# Mutating a minibinder against a DMSO reductase iron-sulfur subunit

The target is the iron-sulfur subunit of a bacterial DMSO reductase.

Target sequence: MTTQYGFYIDSARCTGCKTCELACKDYKNLSPAVNFRRIYEYAGGDWQEDNGVWHQNVFSYYLSISCNHCEDPACVKVCPSGAMHKREDGFVVVDESVCIGCRYCHMACPYGAPQFDSEKGHMTKCDGCYERVAVGKKPICAESCPLRALDFGPIDELREKHGNLAEIAPLPEAHYTKPNLVIKPNANSRPVNDTTGHLANPREV

Starting binder sequence: MYEEIKEFLRRRGYKPIVIVNINGNYFIVIFYDPKGELKAGLVRKDDDDDLDVLKIIIDGEIYVIKIV

The two are predicted to dock like this:
């Protein structure tokens, strides 16, 4: 019986500081334009004036998202060379020596997790830090979070402890690929397909 | 149903490349738009209806594809 790992994201604690993103980039020695873990910012509301007194219902919140090592990974199913595959231990990885650089996996993934490395001419992606996990360590992104807003573990244990929520705006619907992800909502959380807010940083994710 | 999805895209000047089933009623299509940009569409097959229609989402817009 193989343990499936996943990530827990506490959107009530996350401040969008990008420590996890930068730690991953440094640890994996990523090319300048490549980021595995990215911070989504969802924002909405407006300022209003009433008789010279300003008030506002502005909100924002952040989600730290990388590859979710899905149960039904679209990236694997669209890969023409077989470079993209789900390992026996449950991590979805790309064999960069087999990859032809077509970018279909990026386009198909609802989270856009596979990244094209233009310097190397192939796709690359978060591999779950499976080498760290094999020796009992957490992925570098989870280890780095100063607010303990990002955690990692057996997905069944995360779900038992924190529930089954795997989607809030601006994320896609979880049933498309069945991500191994658990989210703690915040006071401003909006459901998927929300129209009261918007993704504030589309060029960064 | 794959032929209907391909025909829908081709009529609009798109060039379909890949159509795959992710799970059950959900498909991904990969295509080039008329400008040559690589794009993806999410296709949903409704469980409760006759197999006469599919919905495809491209750039947030929903289209209906008739299956005959």
């Amino acid at each position: 019986m193989t343990t499936q790992y996943g990530f827990y994201i506490d959107s009530a604690r996350c401040t969008g500081c990008k420590t996890c993103e930068l730690a991953c980039k440094d640890y994996k020695n990523l090319s300048p334009a490549v980021n595995f873990r990215r911070i989504y910012e969802y924002a909405g509301g407006d300022w209003q004036e009433d008789n010279g007194v300003w008030h506002q219902n502005v909100f924002s919140y952040y989600l730290s998202i990388s590859c979710n090592h899905c149960e039904d990974p679209a990236c694997v199913k669209v890969c023409p060379s077989g470079a993209m595959h789900k390992r026996e231990d449950g991590f979805v990885v790309v064999d960069e020596s087999v990859c032809i650089g077509c970018r279909y996996c990026h386009m198909a993934c609802p989270y856009g997790a596979p990244q094209f490395d233009s310097e190397k001419g192939h796709m690359t992606k978060c591999d779950g830090c499976y080498e760290r996990v094999a020796v009992g360590k957490k992925p570098i992104c989870a280890e780095s979070c100063p607010l303990r807003a990002l955690d990692f573990g057996p997905i069944d244990e995360l779900r038992e402890k924190h529930g089954n929520l795997a989607e809030i705006a601006p994320l896609p619907e979880a049933h498309y690929t069945k991500p191994n992800l658990v989210i703690k909502p915040n006071a401003n959380s909006r459901p998927v397909n929300d129209t009261t807010g918007h993704l504030a940083n589309p060029r960064e994710v | 149903m794959y032929e209907e999805i391909k025909e829908f895209l081709r009529r609009r000047g798109y060039k379909p490349i890949v159509i795959v089933n992710i799970n059950g009623n959900y498909f991904i299509v990969i295509f080039y738009d008329p400008k040559g940009e690589l794009k993806a569409g999410l296709v949903r097959k409704d469980d409760d209806d006759d197999l006469d229609v599919l919905k495809i989402i491209i750039d947030g817009e929903i289209y209906v594809i008739k299956i005959v």

Every structure and every effect on binding described here is a computed prediction rather than a measurement.

## The binder's strands, from target Lys77 to Tyr176

Would a binder with histidine in place of Val18 and phenylalanine in place of Leu38 outperform the starting design?

No, it is predicted to underperform. Originally both positions touch the target's Tyr104, and Leu38 also meets its Arg103 and Met107. The candidate cannot be placed reliably on the target, and neither mutation can be blamed alone.

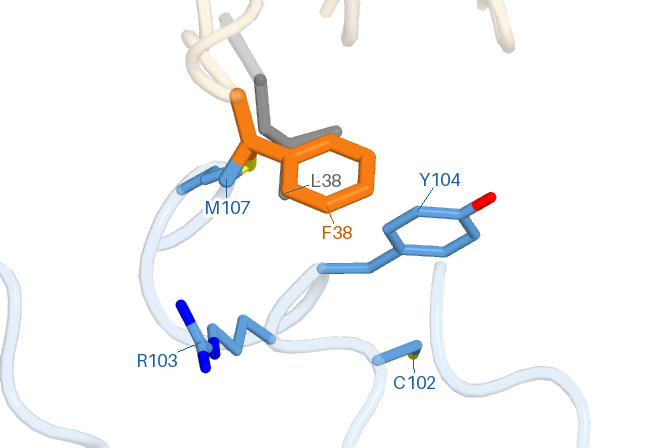
Phenylalanine (orange) in place of Leu38 (gray), with target residues Arg103, Tyr104 and Met107 (blue). Dashes in these pictures mark polar contacts in a single prediction; a bond that most other predictions lack is treated as absent in the text.

Does glutamate in place of the binder's Asn21 affect binding?

It doesn't appear to in the prediction, so the starting design remains the parent sequence. Asn21 makes a backbone hydrogen bond to the target's Lys77, which glutamate only grazes, suggesting that this bond is dispensable.

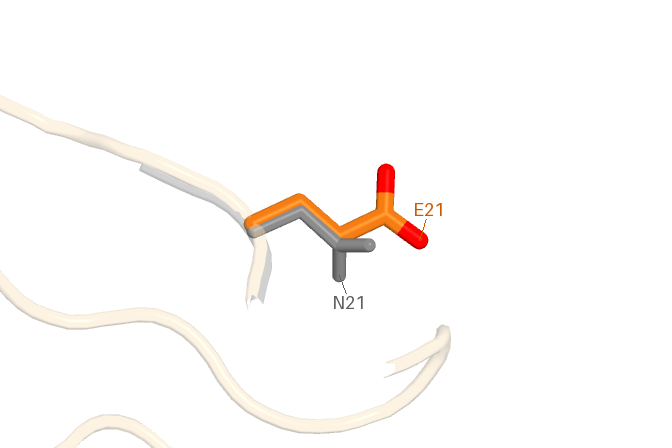
Glutamate in place of Asn21, with no target residue near enough to draw.

What is the expected outcome of tyrosine in place of Ile17 together with methionine in place of Tyr26?

Binding is likely impaired, with no dependable model of the complex. In the parent sequence, Ile17 rests against the target's Tyr104, while Tyr26 lies against target His175 and Tyr176 and hydrogen-bonds to the histidine. Methionine lacks both ring and hydroxyl, though the added bulk at position 17 could also be responsible.

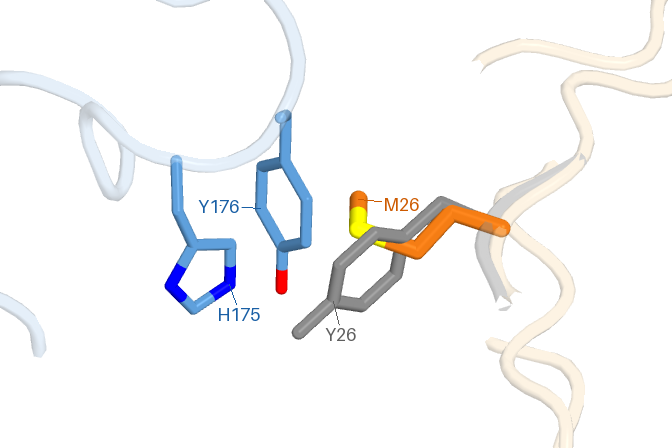
Methionine in place of Tyr26, overlaid on the parent's pose beside target His175 and Tyr176.

How does glutamate in place of Tyr26 look for binding?

Poor: predicted binding deteriorates, and the binder's placement becomes uncertain. This single mutation removes the ring that meets the target's His175 and Tyr176. Glutamate can accept hydrogen bonds, but it probably cannot replace that broad aromatic surface.

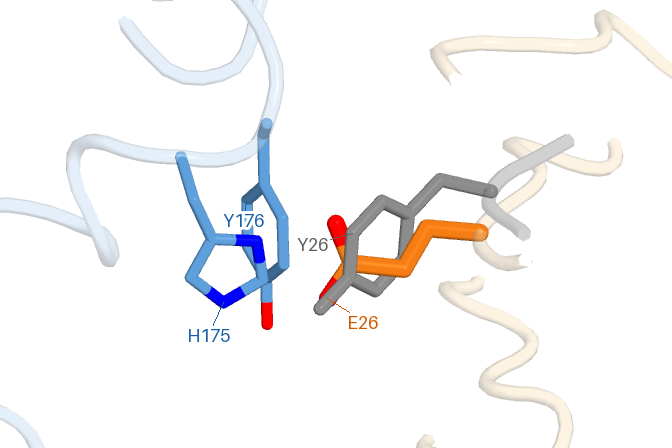
Glutamate in place of Tyr26, near target His175 and Tyr176.

Would leucine in place of Val20 be a step backward for this binder?

Yes, modelled binding worsens, and no clear bound arrangement emerges. Val20, on the binder's first strand, sits against the target's Lys77. Leucine is also hydrophobic but reaches farther, so the trouble may be shape.

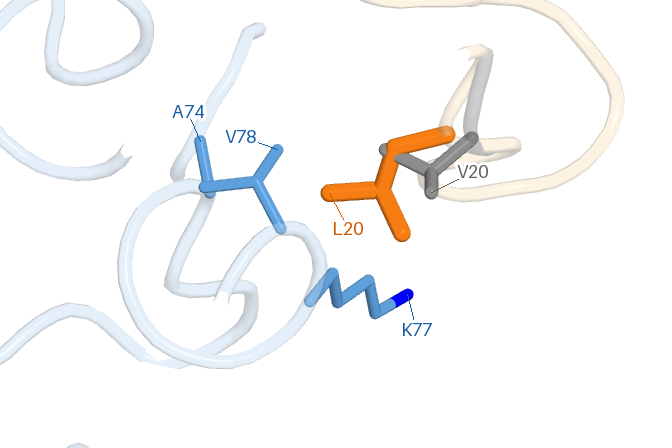
Leucine in place of Val20, overlaid on the parent's pose near target Ala74, Lys77 and Val78.

What happens to binding with aspartate in place of Asn21?

It is predicted to go up, and this candidate becomes the parent sequence. Like glutamate, aspartate loses the backbone hydrogen bond to the target's Lys77 and only brushes it. Elsewhere, binder Val20 gains contact with target Val78, while binder Asn23 loses its hydrogen bond to target Asp72. These contacts do not clearly explain the gain.

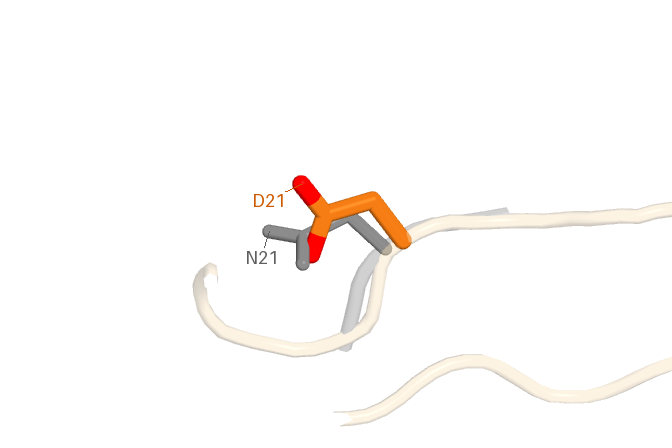
Aspartate in place of Asn21, with no target residue within drawing range.

Would methionine in place of Val20 outperform this new parent sequence?

No, it is predicted to underperform badly, with no reliable placement. Val20 now nestles against the target's Val78. As with leucine, a longer side chain seems ill suited to a spot that compact, branched valine fills.

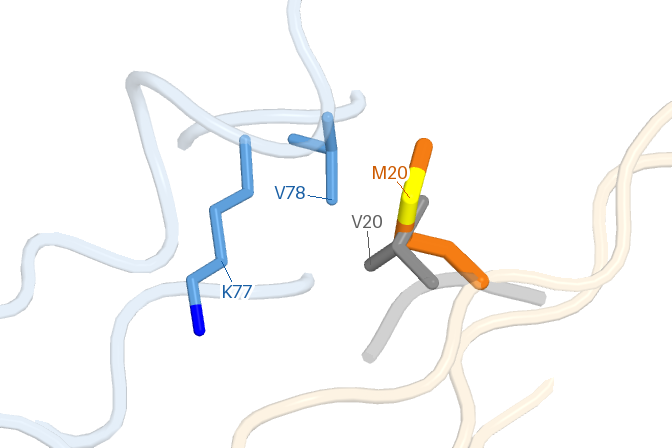
Methionine in place of Val20, beside target Lys77 and Val78.

## The loop and the sheet facing target Met107 and Ala108

Do valine in place of Ile22 and alanine in place of Leu38 affect binding?

They seem to: computed binding weakens, and the complex is poorly defined. The binder's loop residue Ile22 contacts target Ala74 and Lys77, with a backbone hydrogen bond to the lysine, while Leu38 covers target Arg103, Tyr104 and Met107. Both mutations remove hydrophobic surface, and either could account for the loss.

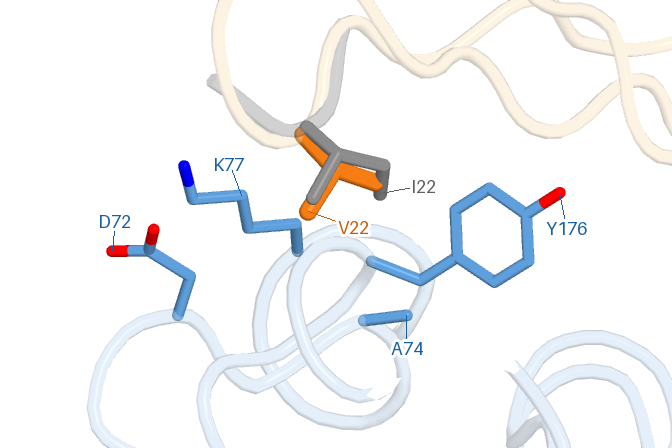
Valine in place of Ile22, among target Asp72, Ala74, Lys77 and Tyr176.

What should be expected from arginine in place of Ala40?

Binding is predicted to be impaired, and the candidate has no trustworthy position on the target. Ala40, on the binder's third strand, presents a methyl group to the target's Met107. A long, charged side chain is probably hard to accommodate at this nonpolar contact.

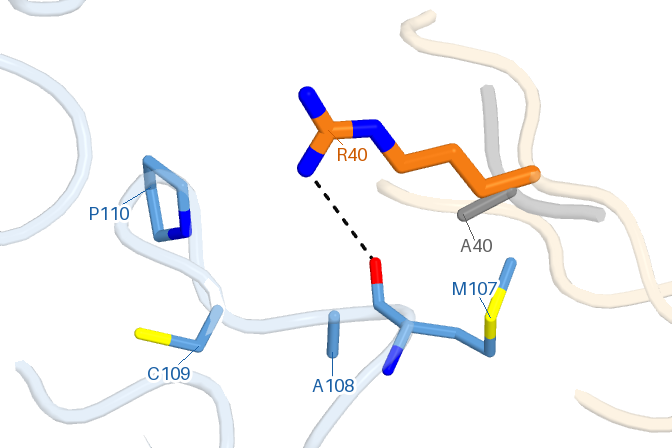
Arginine in place of Ala40, near target Met107, Ala108, Cys109 and Pro110.

How does leucine in place of Ile28 look?

Very poor: predicted binding deteriorates sharply, leaving no credible complex. Ile28, on the binder's second strand, touches the target's Ala108. Leucine is the same size but branches farther from the backbone. Branching at the first side-chain carbon, called beta branching, suits strands and may matter here.

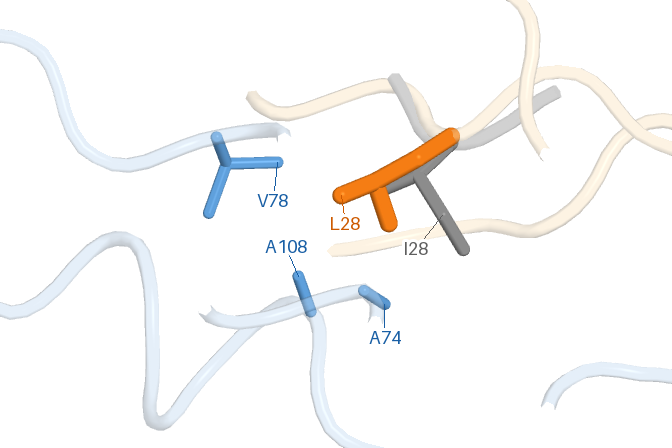
Leucine in place of Ile28, overlaid on the parent's pose near target Ala74, Val78 and Ala108.

Would valine in place of Ile28, with methionine in place of Leu38, be a step backward?

No, it is a predicted step forward, and both mutations enter the parent sequence. Val28 keeps beta branching and the contact with target Ala108. Flexible Met38 retains target Tyr104 and Met107 but gives up Arg103, and binder Ile30 no longer reaches Ala108. Since no contact is gained, an easier fit is only a guess, and neither mutation can take sole credit.

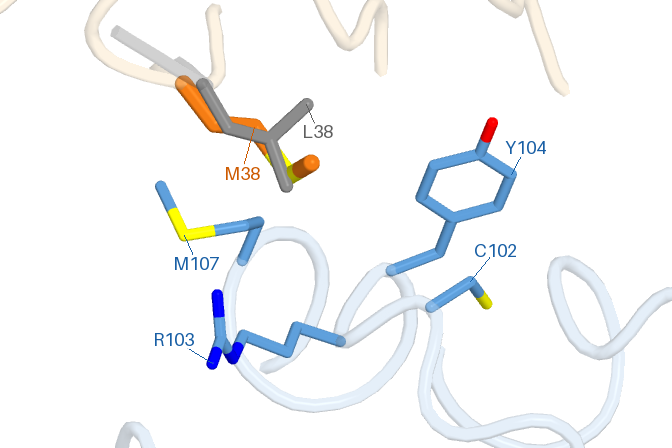
Methionine in place of Leu38, beside target Arg103, Tyr104 and Met107.

## The loop and first strand near target Asp72 and Val78

What happens to binding with glutamate in place of Asp21 and leucine in place of Ile22?

It likely goes down, according to the prediction. Leu22 still touches the target's Ala74, but the backbone hydrogen bond to target Lys77 passes from position 22 to Glu21. Binder Ile30 picks up target Met107, while binder Tyr26 loses its hydrogen bond to target His175. The loop may sit less well, through either mutation.

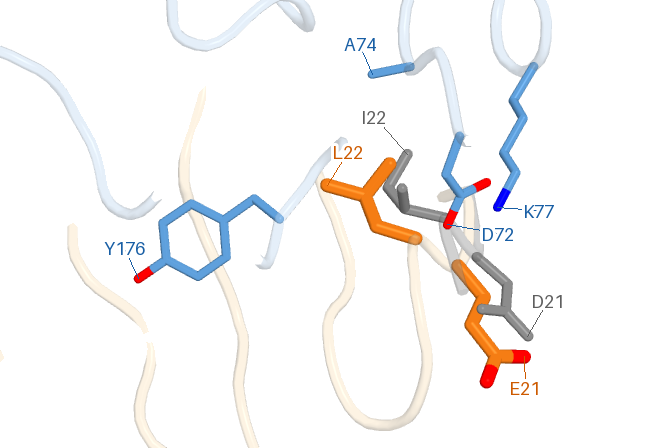
Leucine in place of Ile22 and glutamate in place of Asp21, with target Asp72, Ala74, Lys77 and Tyr176.

Would aspartate in place of Asn23 outperform the parent sequence?

No, its predicted binding is far worse. Asn23 hydrogen-bonds to the target's backbone at His175 and Tyr176. Aspartate has nearly the same shape, but it loses those bonds and brings a negative charge close to the target's Asp72. Repulsion probably compounds the loss.

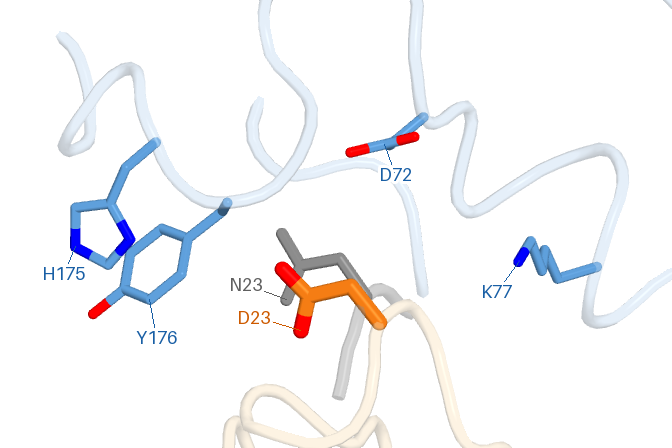
Aspartate in place of Asn23, near target Asp72, His175 and Tyr176.

Does threonine in place of Ile22 affect binding?

It seems to: modelled binding weakens greatly, and the binder's position is unresolved. Ile22 leans on the target's Ala74 and makes a backbone hydrogen bond to its Lys77. Threonine keeps beta branching but is smaller and polar, suggesting that the loop also needs hydrophobic bulk.

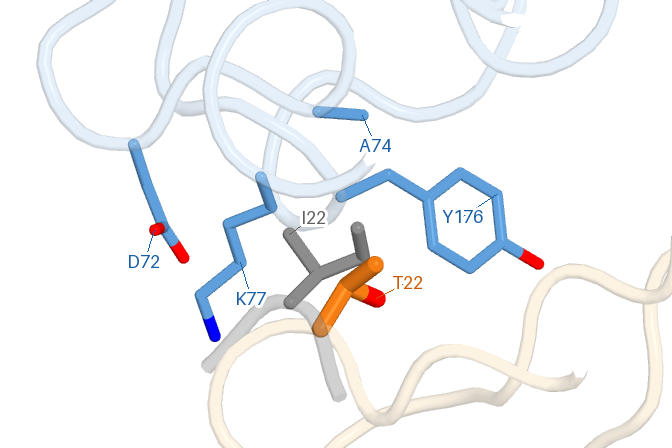
Threonine in place of Ile22, among target Asp72, Ala74, Lys77 and Tyr176.

What is the expected outcome of tryptophan in place of Val20?

Binding is predicted to be severely impaired. Valine touches target Lys77 and Val78, whereas tryptophan touches Val78 and Tyr104, and binder Val18 loses its own Tyr104 contact. Binder Ile22 gains contact with Lys77, and Tyr26 leaves target His175 for Pro110 and a hydrogen bond to the backbone of Ala108. The large ring seems to shift the binder, so new contacts need not mean a better fit.

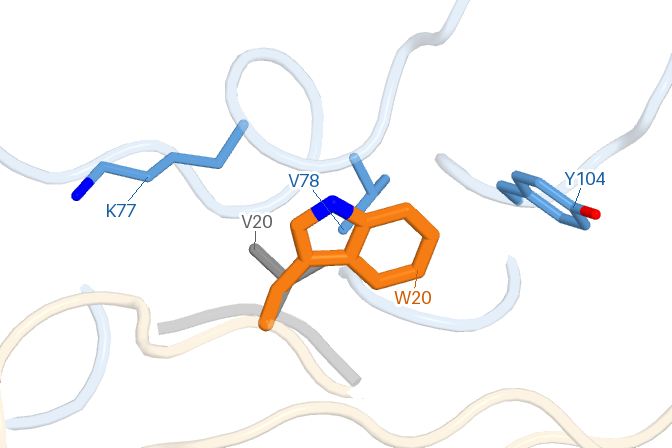
Tryptophan in place of Val20, beside target Lys77, Val78 and Tyr104.

## The nonpolar surface from target Tyr176 to Tyr104

How does phenylalanine in place of Leu42 look for binding?

Promising: predicted binding improves, and the mutation is carried forward. Leu42, on the binder's third strand, reaches only the target's Tyr176. Phenylalanine keeps that contact and extends over target Ala108, Cys109 and Pro110, while binder Ile30 gains target Met107. This broader nonpolar contact apparently outweighs the loss of the hydrogen bond between binder Tyr26 and target His175.

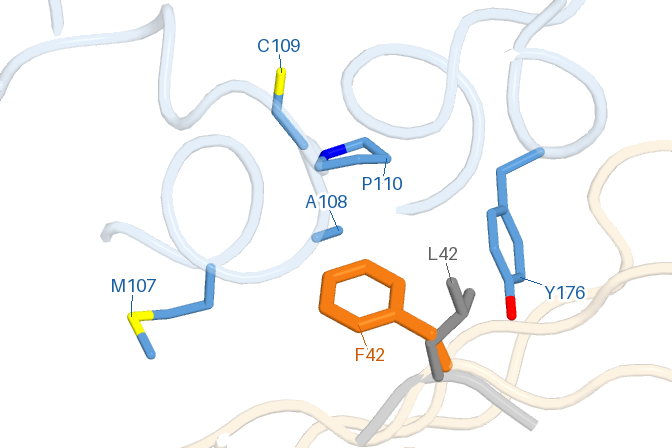
Phenylalanine in place of Leu42, with target Ala108, Cys109, Pro110 and Tyr176.

Would leucine in place of Ile22, on its own, be a step backward?

Yes, computed binding worsens greatly. Leucine keeps the contact with target Ala74 and the backbone hydrogen bond to Lys77, while trading target Asp72 for Tyr176. That modest change does not explain so large a drop, though the loop may depend on isoleucine's shape.

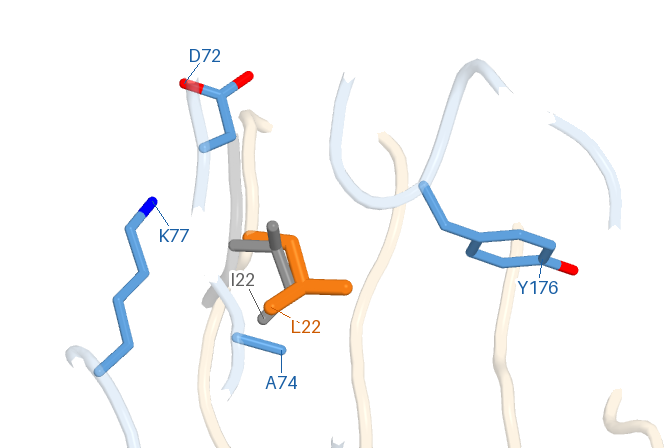
Leucine in place of Ile22, near target Asp72, Ala74, Lys77 and Tyr176.

What happens to binding with valine in place of Ile30?

It is predicted to go up, and the mutation is kept. Ile30, on the binder's second strand, touches target Tyr104 and Met107, while valine retains only Met107. Tyr104 now meets binder Ile17 instead of Val18. Trimming one carbon while keeping beta branching may let the sheet settle more comfortably.

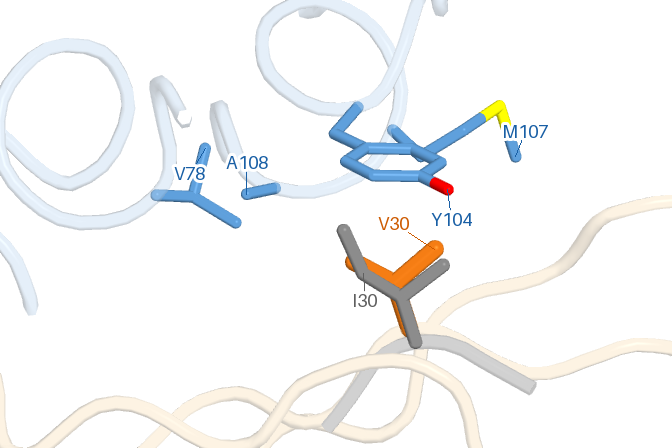
Valine in place of Ile30, near target Val78, Tyr104, Met107 and Ala108.

## The whole interface

That candidate is the best overall, with a confidently modelled interface and far better predicted binding than the start. Its mutations give it Asp21, Val28, Val30, Met38 and Phe42.

Final binder sequence: MYEEIKEFLRRRGYKPIVIVDINGNYFVVVFYDPKGEMKAGFVRKDDDDDLDVLKIIIDGEIYVIKIV

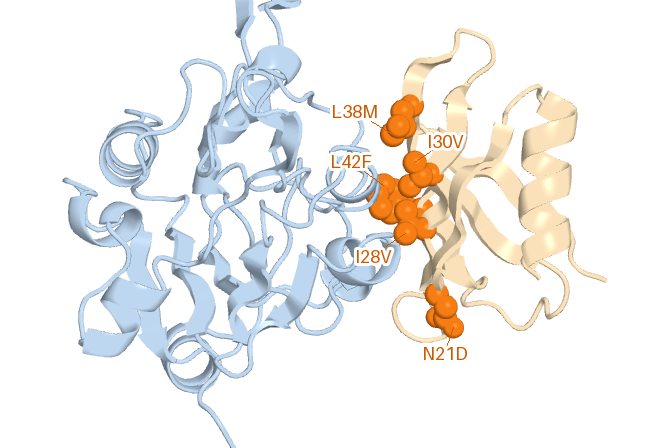
The final complex, with the target pale blue, the binder pale orange and the side chains that differ from the start as orange spheres.

What does this target want from a binder?

The predictions favor a sheet of compact hydrophobic side chains against the target's Val78, Met107 and Ala108. That means valine at binder positions 20, 28 and 30, with alanine at 40. Larger groups fit around them: phenylalanine at 42 spans target Pro110 and Tyr176, and tyrosine at 26 meets target His175 and Tyr176, its ring apparently mattering more than its hydrogen bond. Methionine at 38, tested only alongside Val28, covers target Tyr104 and Met107.

In and beside the binder's loop, the predictions favor aspartate at 21, isoleucine at 22 and neutral asparagine at 23, which hydrogen-bonds to target Asp72 and to the backbone of His175 and Tyr176. Binder Arg44 also forms a modelled salt bridge with target Glu173, though no candidate tests its value.

They disfavor longer side chains at 20, leucine at 22 or 28, threonine at 22, negative charge at 23 or 26, and arginine at 40.